# Design review: an antibody Fv against a mycobacterial DUF5655 domain-containing protein

The site considered here is a patchwork. Arginines sit close to acidic residues, a few small greasy side chains lie between them, and one strand edge includes a glycine, which offers no side chain at all. A binder has to satisfy charge without collecting too much of either sign, and must find grip where the target shows mostly backbone.

The target is a DUF5655 domain-containing protein from Mycobacteriaceae, and the sequence shown may be one domain of it.

Target sequence: MTVVDDWQRTCSEFRIEEIWTGVFASGFGEVGDGRSFSFHTEQHRLVVDIYRPRLAGPVPHDEDVVARGSRHLFEIDVTDERSLAAAVRDVVSGLTR

The binder is an antibody Fv, a paired heavy and light variable domain.

Starting design: VH: QVQLVQSGAEVKKPGSSVKVSCKASGGTSPFQVFSWVRQAPGQGLEWMGWILEYDGRRNYAQKFQGRVIITADESSNTAYMELNSLKSEDTAVYYCAKEEDDEDGDWVPLYLLDLSIWGQGTMVTVSS VL: DIVLTQTPLSLPVSLGDQASISCRSSQSVLENGWNTNIHWYLQKPGQSPKLLIYKVSNRASGVPDRFSGSGSGTDFTLKISRVEAEDLGVYFCSQTDEYLRITFGAGTKLELK

Folding the sequences together gives this model.
């Protein structure tokens, strides 16, 4: 397969672009395969939305959501950036395989 | 094991509406997606739309836009499909279907929509 | 809208035969999505459809290994290595597009000669 160069540059890594910790944690980032995601806390859950690639505009809309998932916050310290980021990575990984 | 049980058969007159219910048992995920698929006698499968129970987000096939209303009641774990302005060509079996719940998590990969769980079907006959 | 074209529409077989059913999309599924979301269902008379294969080649729970799926781009295939009586019925392929809308192929009836 000769498209490895393009894929590695596009899908090189999962990353969180912005992360806001606290009781009302939120943020967004890139899956690593052209899709983006956002996350926020809601009613003791971490909720993650995955957006389709090639968004029509700069801000994703509800119609752009291609996967959604959540995780209970029971063992997640949302005031700790590493704990929150690890939880976000786990949910994104489950939603994208 | 989740099961989908649908409301009983209905006979309707042209111009009227029908509302079919689909109750899920065994599943507790807040991210359930209920899809509606119909099949006219001797014909293939035709997707009508889906609803994400959690926030009520809906998606309808273009053919049914404006005539179909899909809703869900989280408290009773029941989805509904209402089809308005019925015509004889709307005579069909109407199925609800959903993806299998993830045992360890609460997520729905909307991009897959592999329908592993199906209701028994509801026959709707529109008599002229 | 993506159109799925199944061939053949009717496939007469003898028990023990190998069977092959084609599903061709009007557009590349990869171009309209980031995953290949082709699924296969079997519907026996008087029954609801049952999922056989999801995401091109993954067998659903309880599906025997004589069923296999393959394909890419616009061309997808379901194969049955040795047809049994319980395999008779109508097979449908489906796809999910980038707008999360589903379409089905017209169906292929697998029936005895």
């Amino acid at each position: 397969m000769t498209v490895v160069d393009d894929w590695q540059r596009t899908c090189s890594e999962f990353r969180i672009e912005e992360i806001w910790t606290g009781v009302f944690a939120s943020g967004f980032g890139e899956v690593g395969d052209g899709r983006s995601f956002s996350f926020h806390t809601e009613q003791h859950r971490l909720v993650v939305d995955i957006y389709r690639p090639r968004l029509a505009g700069p801000v994703p809309h509800d119609e752009d959501v291609v996967a959604r998932g959540s995780r209970h916050l029971f063992e997640i310290d949302v005031t700790d950036e590493r704990s929150l980021a690890a939880a976000v990575r786990d949910v994104v990984s489950g939603l994208t395989r | 094991q989740v099961q989908l049980v649908q409301s009983g058969a209905e006979v309707k007159k042209p111009g009227s509406s029908v509302k079919v219910s689909c109750k899920a048992s065994g599943g507790t995920s807040p991210f359930q997606v209920f899809s509606w698929v119909r099949q006219a006698p001797g014909q293939g499968l035709e997707w009508m739309g889906w609803i994400l129970e959690y926030d009520g987000r809906r998606n309808y096939a273009q053919k049914f836009q404006g005539r179909v209303i899909i809703t869900a009641d989280e408290s009773s774990n029941t989805a509904y499909m209402e089809l308005n302005s019925l015509k004889s060509e709307d005579t069909a079996v109407y199925y609800c279907a959903k993806e299998e719940d993830d045992e360890d998590g609460d997520w729905v990969p909307l991009y897959l929509l592999d329908l592993s769980i199906w209701g028994q079907g509801t026959m709707v006959t529109v008599s002229s | 809208d993506i159109v799925l074209t199944q061939t053949p529409l009717s496939l007469p077989v003898s028990l023990g035969d190998q069977a092959s059913i084609s599903c061709r999309s009007s557009q590349s599924v990869l171009e309209n999505g980031w995953n290949t979301n082709i699924h296969w269902y079997l519907q026996k008379p008087g029954q609801s459809p049952k999922l056989l294969i999801y995401k091109v080649s993954n067998r659903a729970s309880g599906v025997p290994d004589r069923f296999s799926g393959s394909g890419s781009g616009t061309d997808f295939t379901l194969k049955i290595s040795r047809v049994e009586a319980e395999d008779l019925g109508v097979y449908f392929c489906s796809q999910t597009d980038e707008y999360l809308r589903i379409t089905f192929g017209a169906g292929t009836k697998l029936e005895l000669k």

Binder residues carry the prefix H: or L:, while residues without a prefix belong to the target. Numbering simply runs along each chain and follows no antibody scheme. On the target, the strand residues V66, A67, R68, G69 and S70 lie near the helical residues D62, E63, G94, L95 and T96, with R35, R45, R52, R54 and R97 supplying positive charge and D33 more negative charge. The starting design had no reliable modelled placement on this surface.

Every structure and every binding effect described here was computed; none was measured.

## L:G33D and L:W34G

The first candidate changed two neighbours in CDR-L1, putting an acid at L:G33 and removing the indole at L:W34. It underperformed the starting design in silico, so neither mutation was kept. Neither residue had a dependable placement against the target before or after, so the contacts do not explain the loss, and the two mutations cannot be separated.

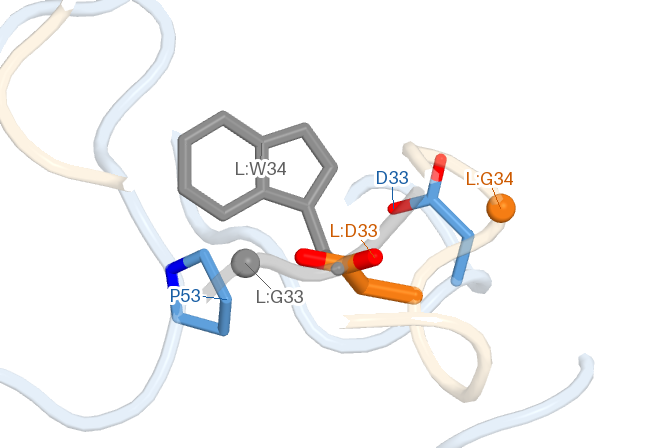
L:W34G and L:G33D near target residues D33 and P53, with the old binder laid onto the new pose; old side chains are gray, new ones orange and target residues blue. In every panel, a dashed line is a polar contact in that particular model; a bond that most other predictions lack is treated as absent in the text.

## L:N32D

The next candidate replaced a neutral amide in CDR-L1 with an acid. Predicted binding was essentially unchanged, and the starting design stayed as the working design. L:N32 had no reliable placement; L:D32 made only glancing contact with target D33. Two acids offer each other no attraction, which may be why nothing was gained.

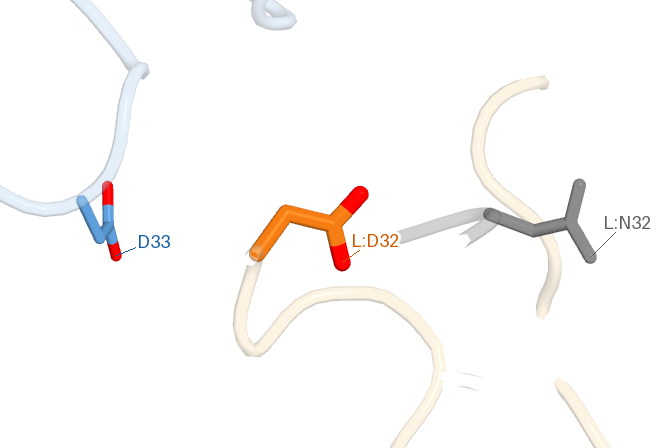
L:N32D near target residue D33, with the old binder laid onto the new pose.

## H:P30I and H:W107L

This candidate paired a mutation in CDR-H1, H:P30I, with one in CDR-H3, H:W107L. Predicted binding was stronger, and both became part of the working design. Neither original residue had a trustworthy position. Afterwards H:I30 lightly touched target R45 and S70, while H:L107 nestled against G94 and L95. A greasy side chain suits L95, so H:L107 may have helped, but the pair was never split.

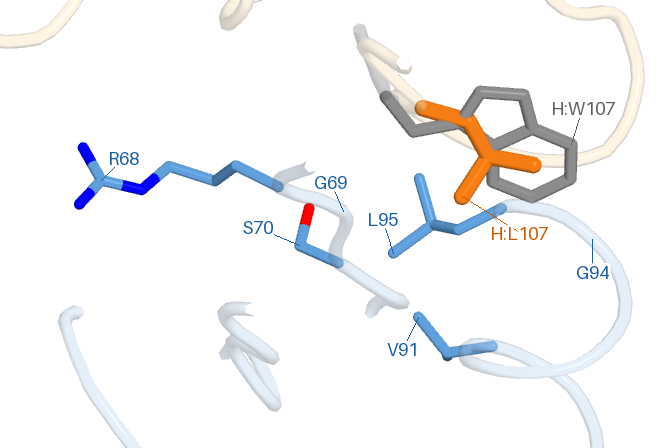
H:W107L near target residues R68, G69, S70, V91, G94 and L95.

## H:F31Y

One hydroxyl was added to the CDR-H1 ring at H:F31. The mutation was predicted to boost binding by a large margin, and it was carried forward. Both rings lay against target R68, G69 and S70, but only H:Y31 also hydrogen-bonded to S70. Nearby, H:D106 now contacted S70 and H:V108 contacted R68, while a salt bridge from H:D55 to R68 disappeared. The likeliest reason for the gain is that the tyrosine keeps the aromatic contact and adds a polar one.

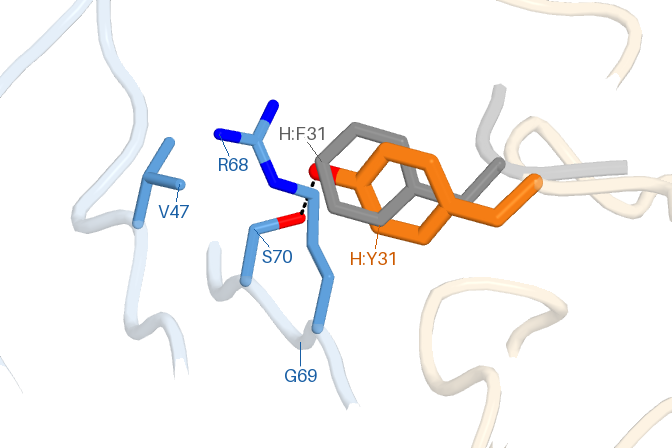
H:F31Y near target residues V47, R68, G69 and S70.

## H:Y31F and L:G33D

Here the tyrosine went back to phenylalanine while an acid was placed at L:G33. The candidate was predicted to bind far more weakly, and the working design stood. H:F31 still covered R68, G69 and S70 but had lost the hydrogen bond to S70. Position L:33 had no lasting target contact in either form. The missing hydrogen bond is a plausible cause, though this pair alone cannot exclude a contribution from L:G33D.

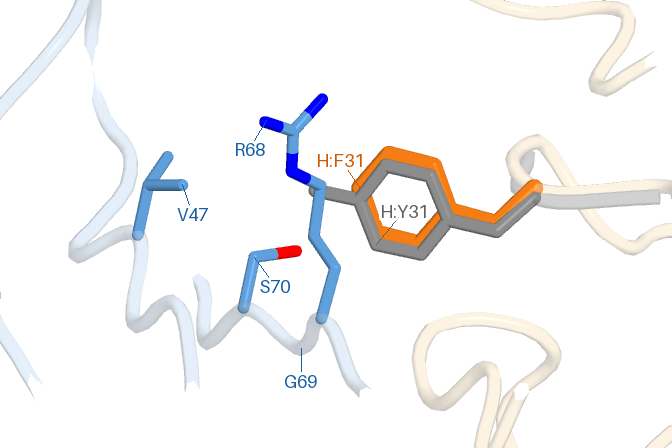
H:Y31F near target residues V47, R68, G69 and S70.

## H:D106T

In CDR-H3, an acid gave way to a small, neutral, polar residue. The mutation was predicted to be advantageous, and H:T106 joined the working design. H:D106 had formed a salt bridge with target R45 and lain against S70, with its backbone hydrogen-bonded to the backbone of S70. H:T106 kept that backbone pairing, and its side chain gained a hydrogen bond to the S70 backbone. That local bond may be worth more here than the lost salt bridge.

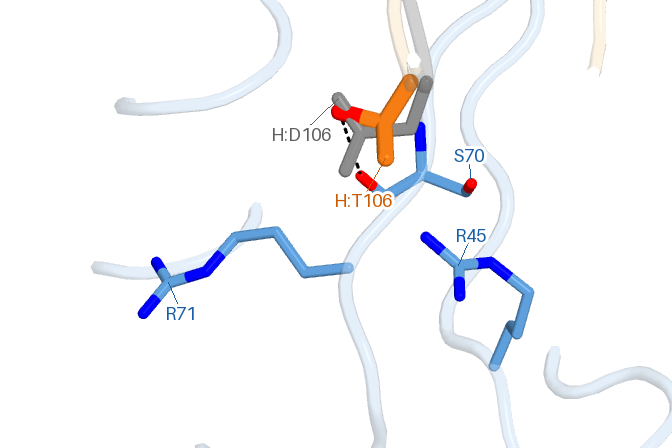
H:D106T near target residues R45, S70 and R71.

## H:V108H and H:L110R

Two greasy CDR-H3 residues were exchanged for a polar ring and a positive charge. The outcome was a severe predicted loss, and neither mutation was kept. In the working design, H:V108 lay against R68 and H:L110 against V66, each also pairing backbone to backbone with the residue it touched. The candidate had no dependable pose. Arginine is a poor replacement for leucine beside V66, which may have contributed, but the two effects cannot be separated.

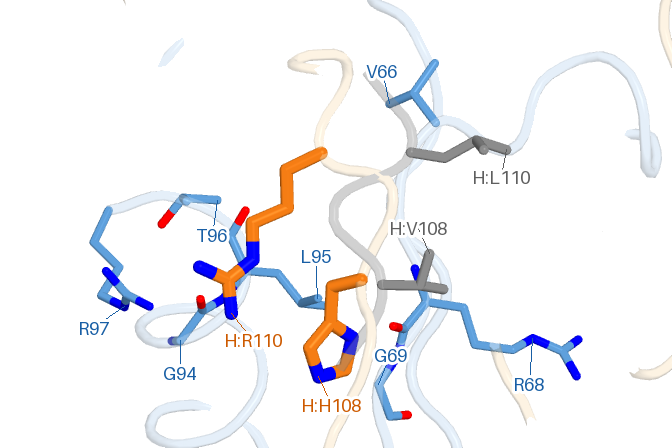
H:V108H and H:L110R near target residues V66, R68, G69, G94, L95, T96 and R97, with the variant laid onto the earlier design's pose.

## H:Y31F alone

This candidate removed only the tyrosine hydroxyl. On its own, the mutation was predicted to be strongly damaging, so H:Y31 remained. The ring still sat on R68, G69 and S70, but its hydrogen bond to S70 was gone, as was the contact between H:V108 and R68. H:D55 regained its salt bridge with R68, evidently without making up the difference. The polar contact with S70 again looks like the feature that mattered.

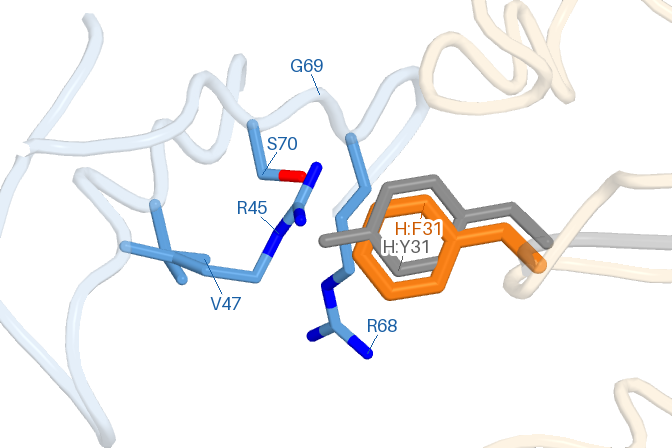
H:Y31F near target residues R45, V47, R68, G69 and S70.

## H:Y31R

The same tyrosine was next replaced by arginine. Predicted binding was much weaker, and the mutation was dropped. H:R31 only grazed R68 and lost the contacts with G69 and S70. Around it, H:Y54 gave up a hydrogen bond to E42 and moved against R68, H:D55 formed a salt bridge with R68, and H:V108 lost its contact there. Placing a positive charge beside target R68 probably created repulsion.

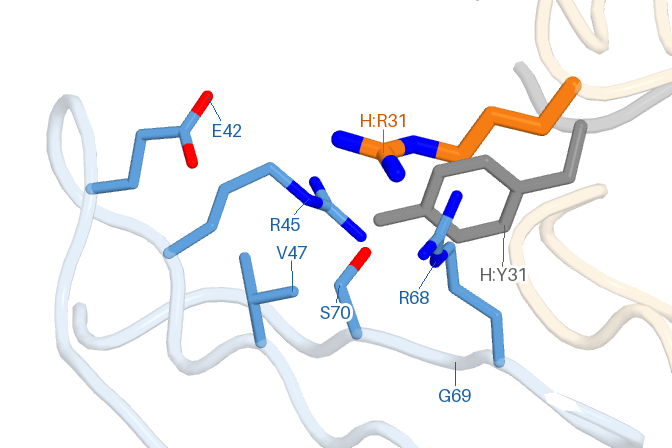
H:Y31R near target residues E42, R45, V47, R68, G69 and S70.

## H:Y31F and H:Y111D

This candidate combined the phenylalanine at H:31 with an acid in place of a CDR-H3 tyrosine. It underperformed by a wide margin in silico, leaving the working design as it was. H:Y111 had covered V66 and A67, and its side chain had hydrogen-bonded to the backbone of L95. H:D111 kept the backbone pairing with V66 and gained a salt bridge with R35, but lost the rest. Since H:Y31F alone was already strongly damaging, the share due to H:Y111D stays unknown.

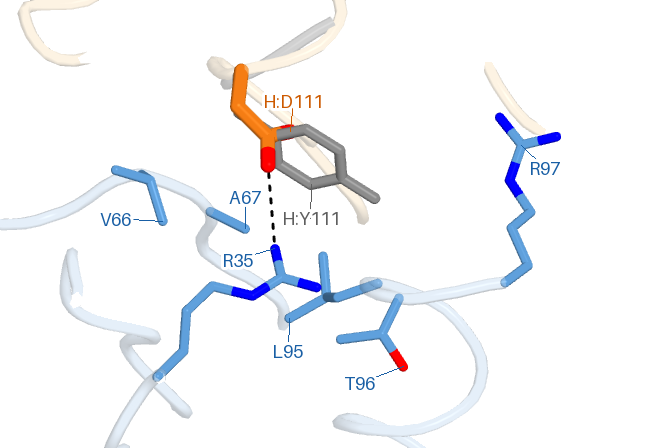
H:Y111D near target residues R35, V66, A67, L95, T96 and R97.

## H:R57K and H:Y111V

A CDR-H2 arginine became lysine, and H:Y111 became valine. Binding was predicted to diminish sharply, and both mutations were rejected. The side chain of H:R57 had hydrogen-bonded to the backbone of D62, E63 and V65 while resting against E63. No reliable pose survived at either position. Valine cannot supply the polar side-chain contact that H:Y111 made with L95, a possible factor, but H:R57K may have cost just as much.

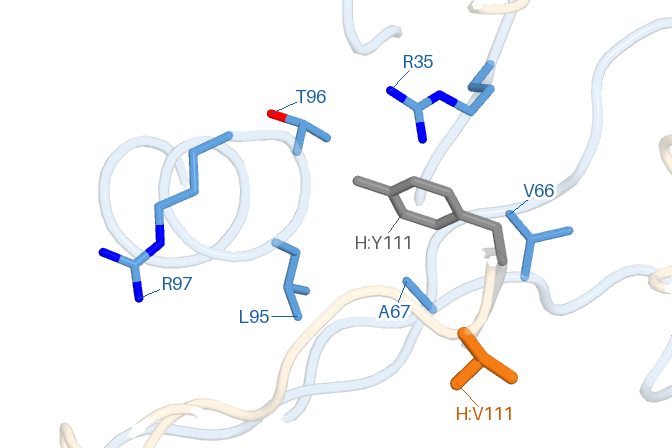
H:Y111V near target residues R35, V66, A67, L95, T96 and R97.

## H:L110V and H:Y111E

Two adjacent CDR-H3 residues changed together, one to a smaller greasy residue and the other to an acid. The pair was predicted to be highly damaging and went no further. Both original residues had paired with the V66 backbone and covered its side chain; the candidate offered no confident placement for either replacement. Exchanging an aromatic ring for a charge beside V66 and A67 is the more obvious liability, though the pairing leaves this unproven.

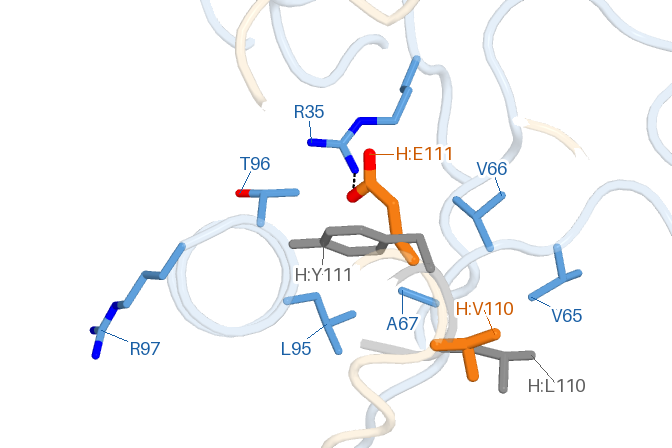
H:Y111E and H:L110V near target residues R35, V65, V66, A67, L95, T96 and R97.

## H:Y111D and L:L100F

An acid at H:111 was tried again, now with a larger greasy residue at L:L100 in CDR-L3. The computed result was a large loss, and the working design did not change. L:L100 had rested against V66, close to the surface covered by H:Y111. Neither new residue had a dependable pose. Loss of the tyrosine's aromatic and polar contacts may be involved, but the effect of the added bulk at L:100 cannot be told apart from it.

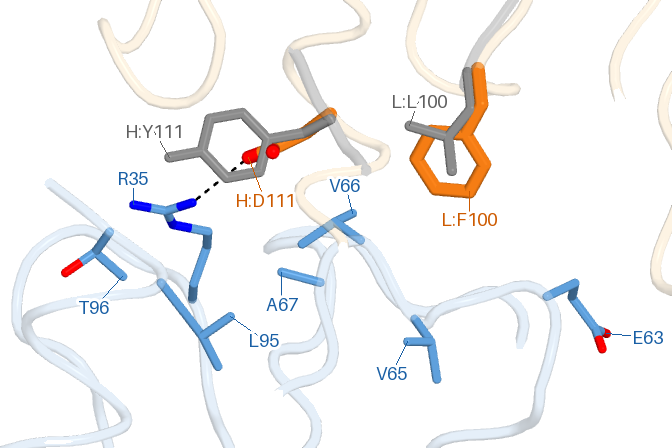
H:Y111D and L:L100F near target residues R35, E63, V65, V66, A67, L95 and T96.

## H:T106Y and L:N32D

This candidate placed a large aromatic residue at H:106 and returned to the acid at L:32. Predicted binding fell heavily, so H:T106 and L:N32 stayed. H:Y106 kept the backbone pairing with S70 and reached R45 and H72, but gave up the threonine side chain's hydrogen bond to the S70 backbone. L:N32 had only brushed R54, and L:D32 held no steady contact. The lost bond to S70 may have mattered, but the two mutations were not separated.

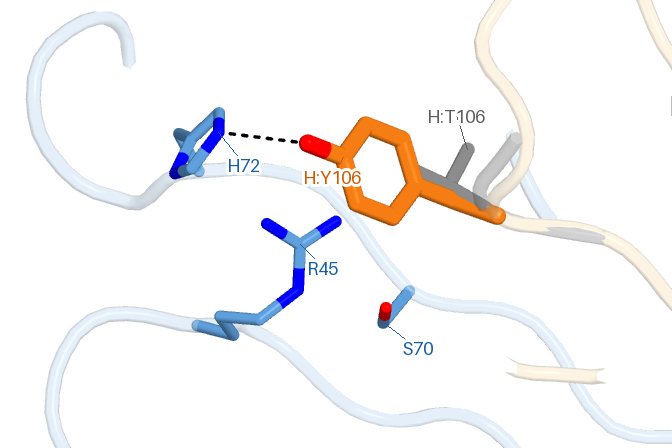
H:T106Y near target residues R45, S70 and H72.

## H:P109K and L:W34G

A CDR-H3 proline became lysine, while the light-chain tryptophan was again cut back to glycine. Together they outperformed the working design in silico, and both were adopted. H:P109 had only skimmed V66, A67 and L95; the side chain of H:K109 hydrogen-bonded to the backbone of G94 and R97 and lay along L95. L:W34 had covered D33, R35, P53 and V66, contacts that glycine gave up. Elsewhere, H:Y111 and L:N32 moved against R35, and H:Y54 hydrogen-bonded to R68. The new lysine contacts probably outweighed the loss at L:34, though the pair cannot prove it.

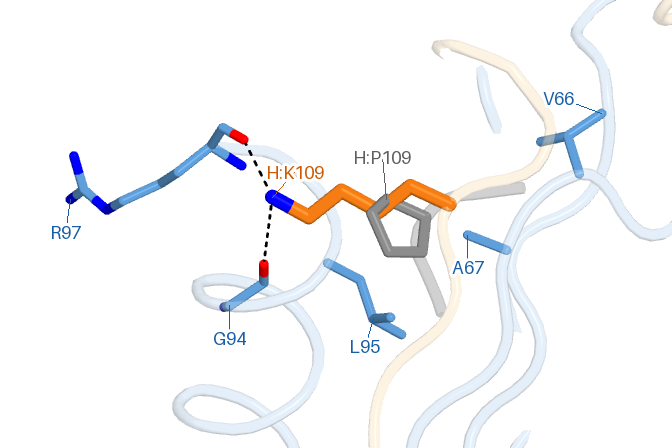
H:P109K near target residues V66, A67, G94, L95 and R97.

## H:Y111H

Finally, H:Y111 alone was changed to histidine. The candidate was predicted to bind more weakly, and the tyrosine stayed. H:H111 retained the backbone pairing with V66, and its side chain hydrogen-bonded to the V66 backbone instead of that of L95. The contacts with R35, V66 and A67 side by side with the ring were lost, and H:D55 came close to D62, an acid near an acid. The smaller ring's poorer coverage is a reasonable explanation.

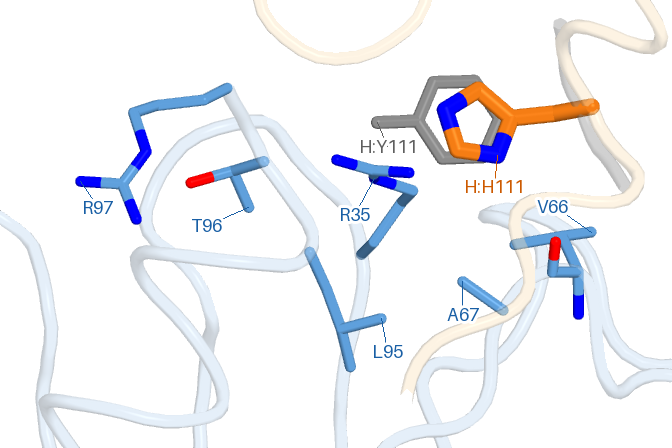
H:Y111H near target residues R35, V66, A67, L95, T96 and R97.

## The overall best design

The best design was the one carrying H:P30I, H:F31Y, H:D106T, H:W107L, H:P109K and L:W34G. Its predicted binding was far stronger than that of the starting design, and its modelled interface was confident.

Final design: VH: QVQLVQSGAEVKKPGSSVKVSCKASGGTSIYQVFSWVRQAPGQGLEWMGWILEYDGRRNYAQKFQGRVIITADESSNTAYMELNSLKSEDTAVYYCAKEEDDEDGTLVKLYLLDLSIWGQGTMVTVSS VL: DIVLTQTPLSLPVSLGDQASISCRSSQSVLENGGNTNIHWYLQKPGQSPKLLIYKVSNRASGVPDRFSGSGSGTDFTLKISRVEAEDLGVYFCSQTDEYLRITFGAGTKLELK

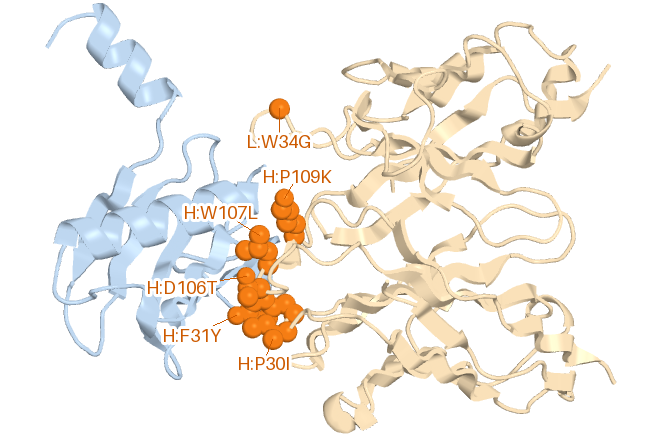
The whole final complex, with the target in pale blue, the binder in pale orange and the side chains that differ from the start as orange spheres.

## What this target wants from a binder

The predictions favor a heavy-chain-led interface along the strand from V66 to S70. The clearest lesson is at H:31, where tyrosine is wanted: it covers R68, G69 and S70 and hydrogen-bonds to S70. Phenylalanine alone and arginine alone were both predicted to be much worse.

In CDR-H3, H:106 favors a small polar residue: threonine beat aspartate directly, whereas tyrosine failed only alongside another mutation. H:111 favors tyrosine, which combines ring contacts with a hydrogen bond to the L95 backbone. Histidine alone was weaker; aspartate, glutamate and valine also did badly, but always in company. Between them, H:V108 and H:L110 appear to want greasy side chains beside R68 and V66, while H:L107 suits G94 and L95. Lysine at H:109 looks useful for reaching the backbone of G94 and R97. These last preferences rest on paired mutations.

H:R57 is worth keeping for its contacts with the backbone near E63, although lysine there was never tested alone. On the light chain, L:L100 against V66, L:E98 in a salt bridge with R54 and L:N35 hydrogen-bonded to the T96 backbone complete the modelled interface; the last two were never varied. Large L:W34 seems dispensable once H:K109 is present.

What to avoid, on these predictions, is positive charge beside R68, loss of the polar contact with S70, and trading the greasy or aromatic CDR-H3 contacts for charge. A new salt bridge was no reliable compensation: those with R35 and R68 appeared in candidates that were predicted to bind worse.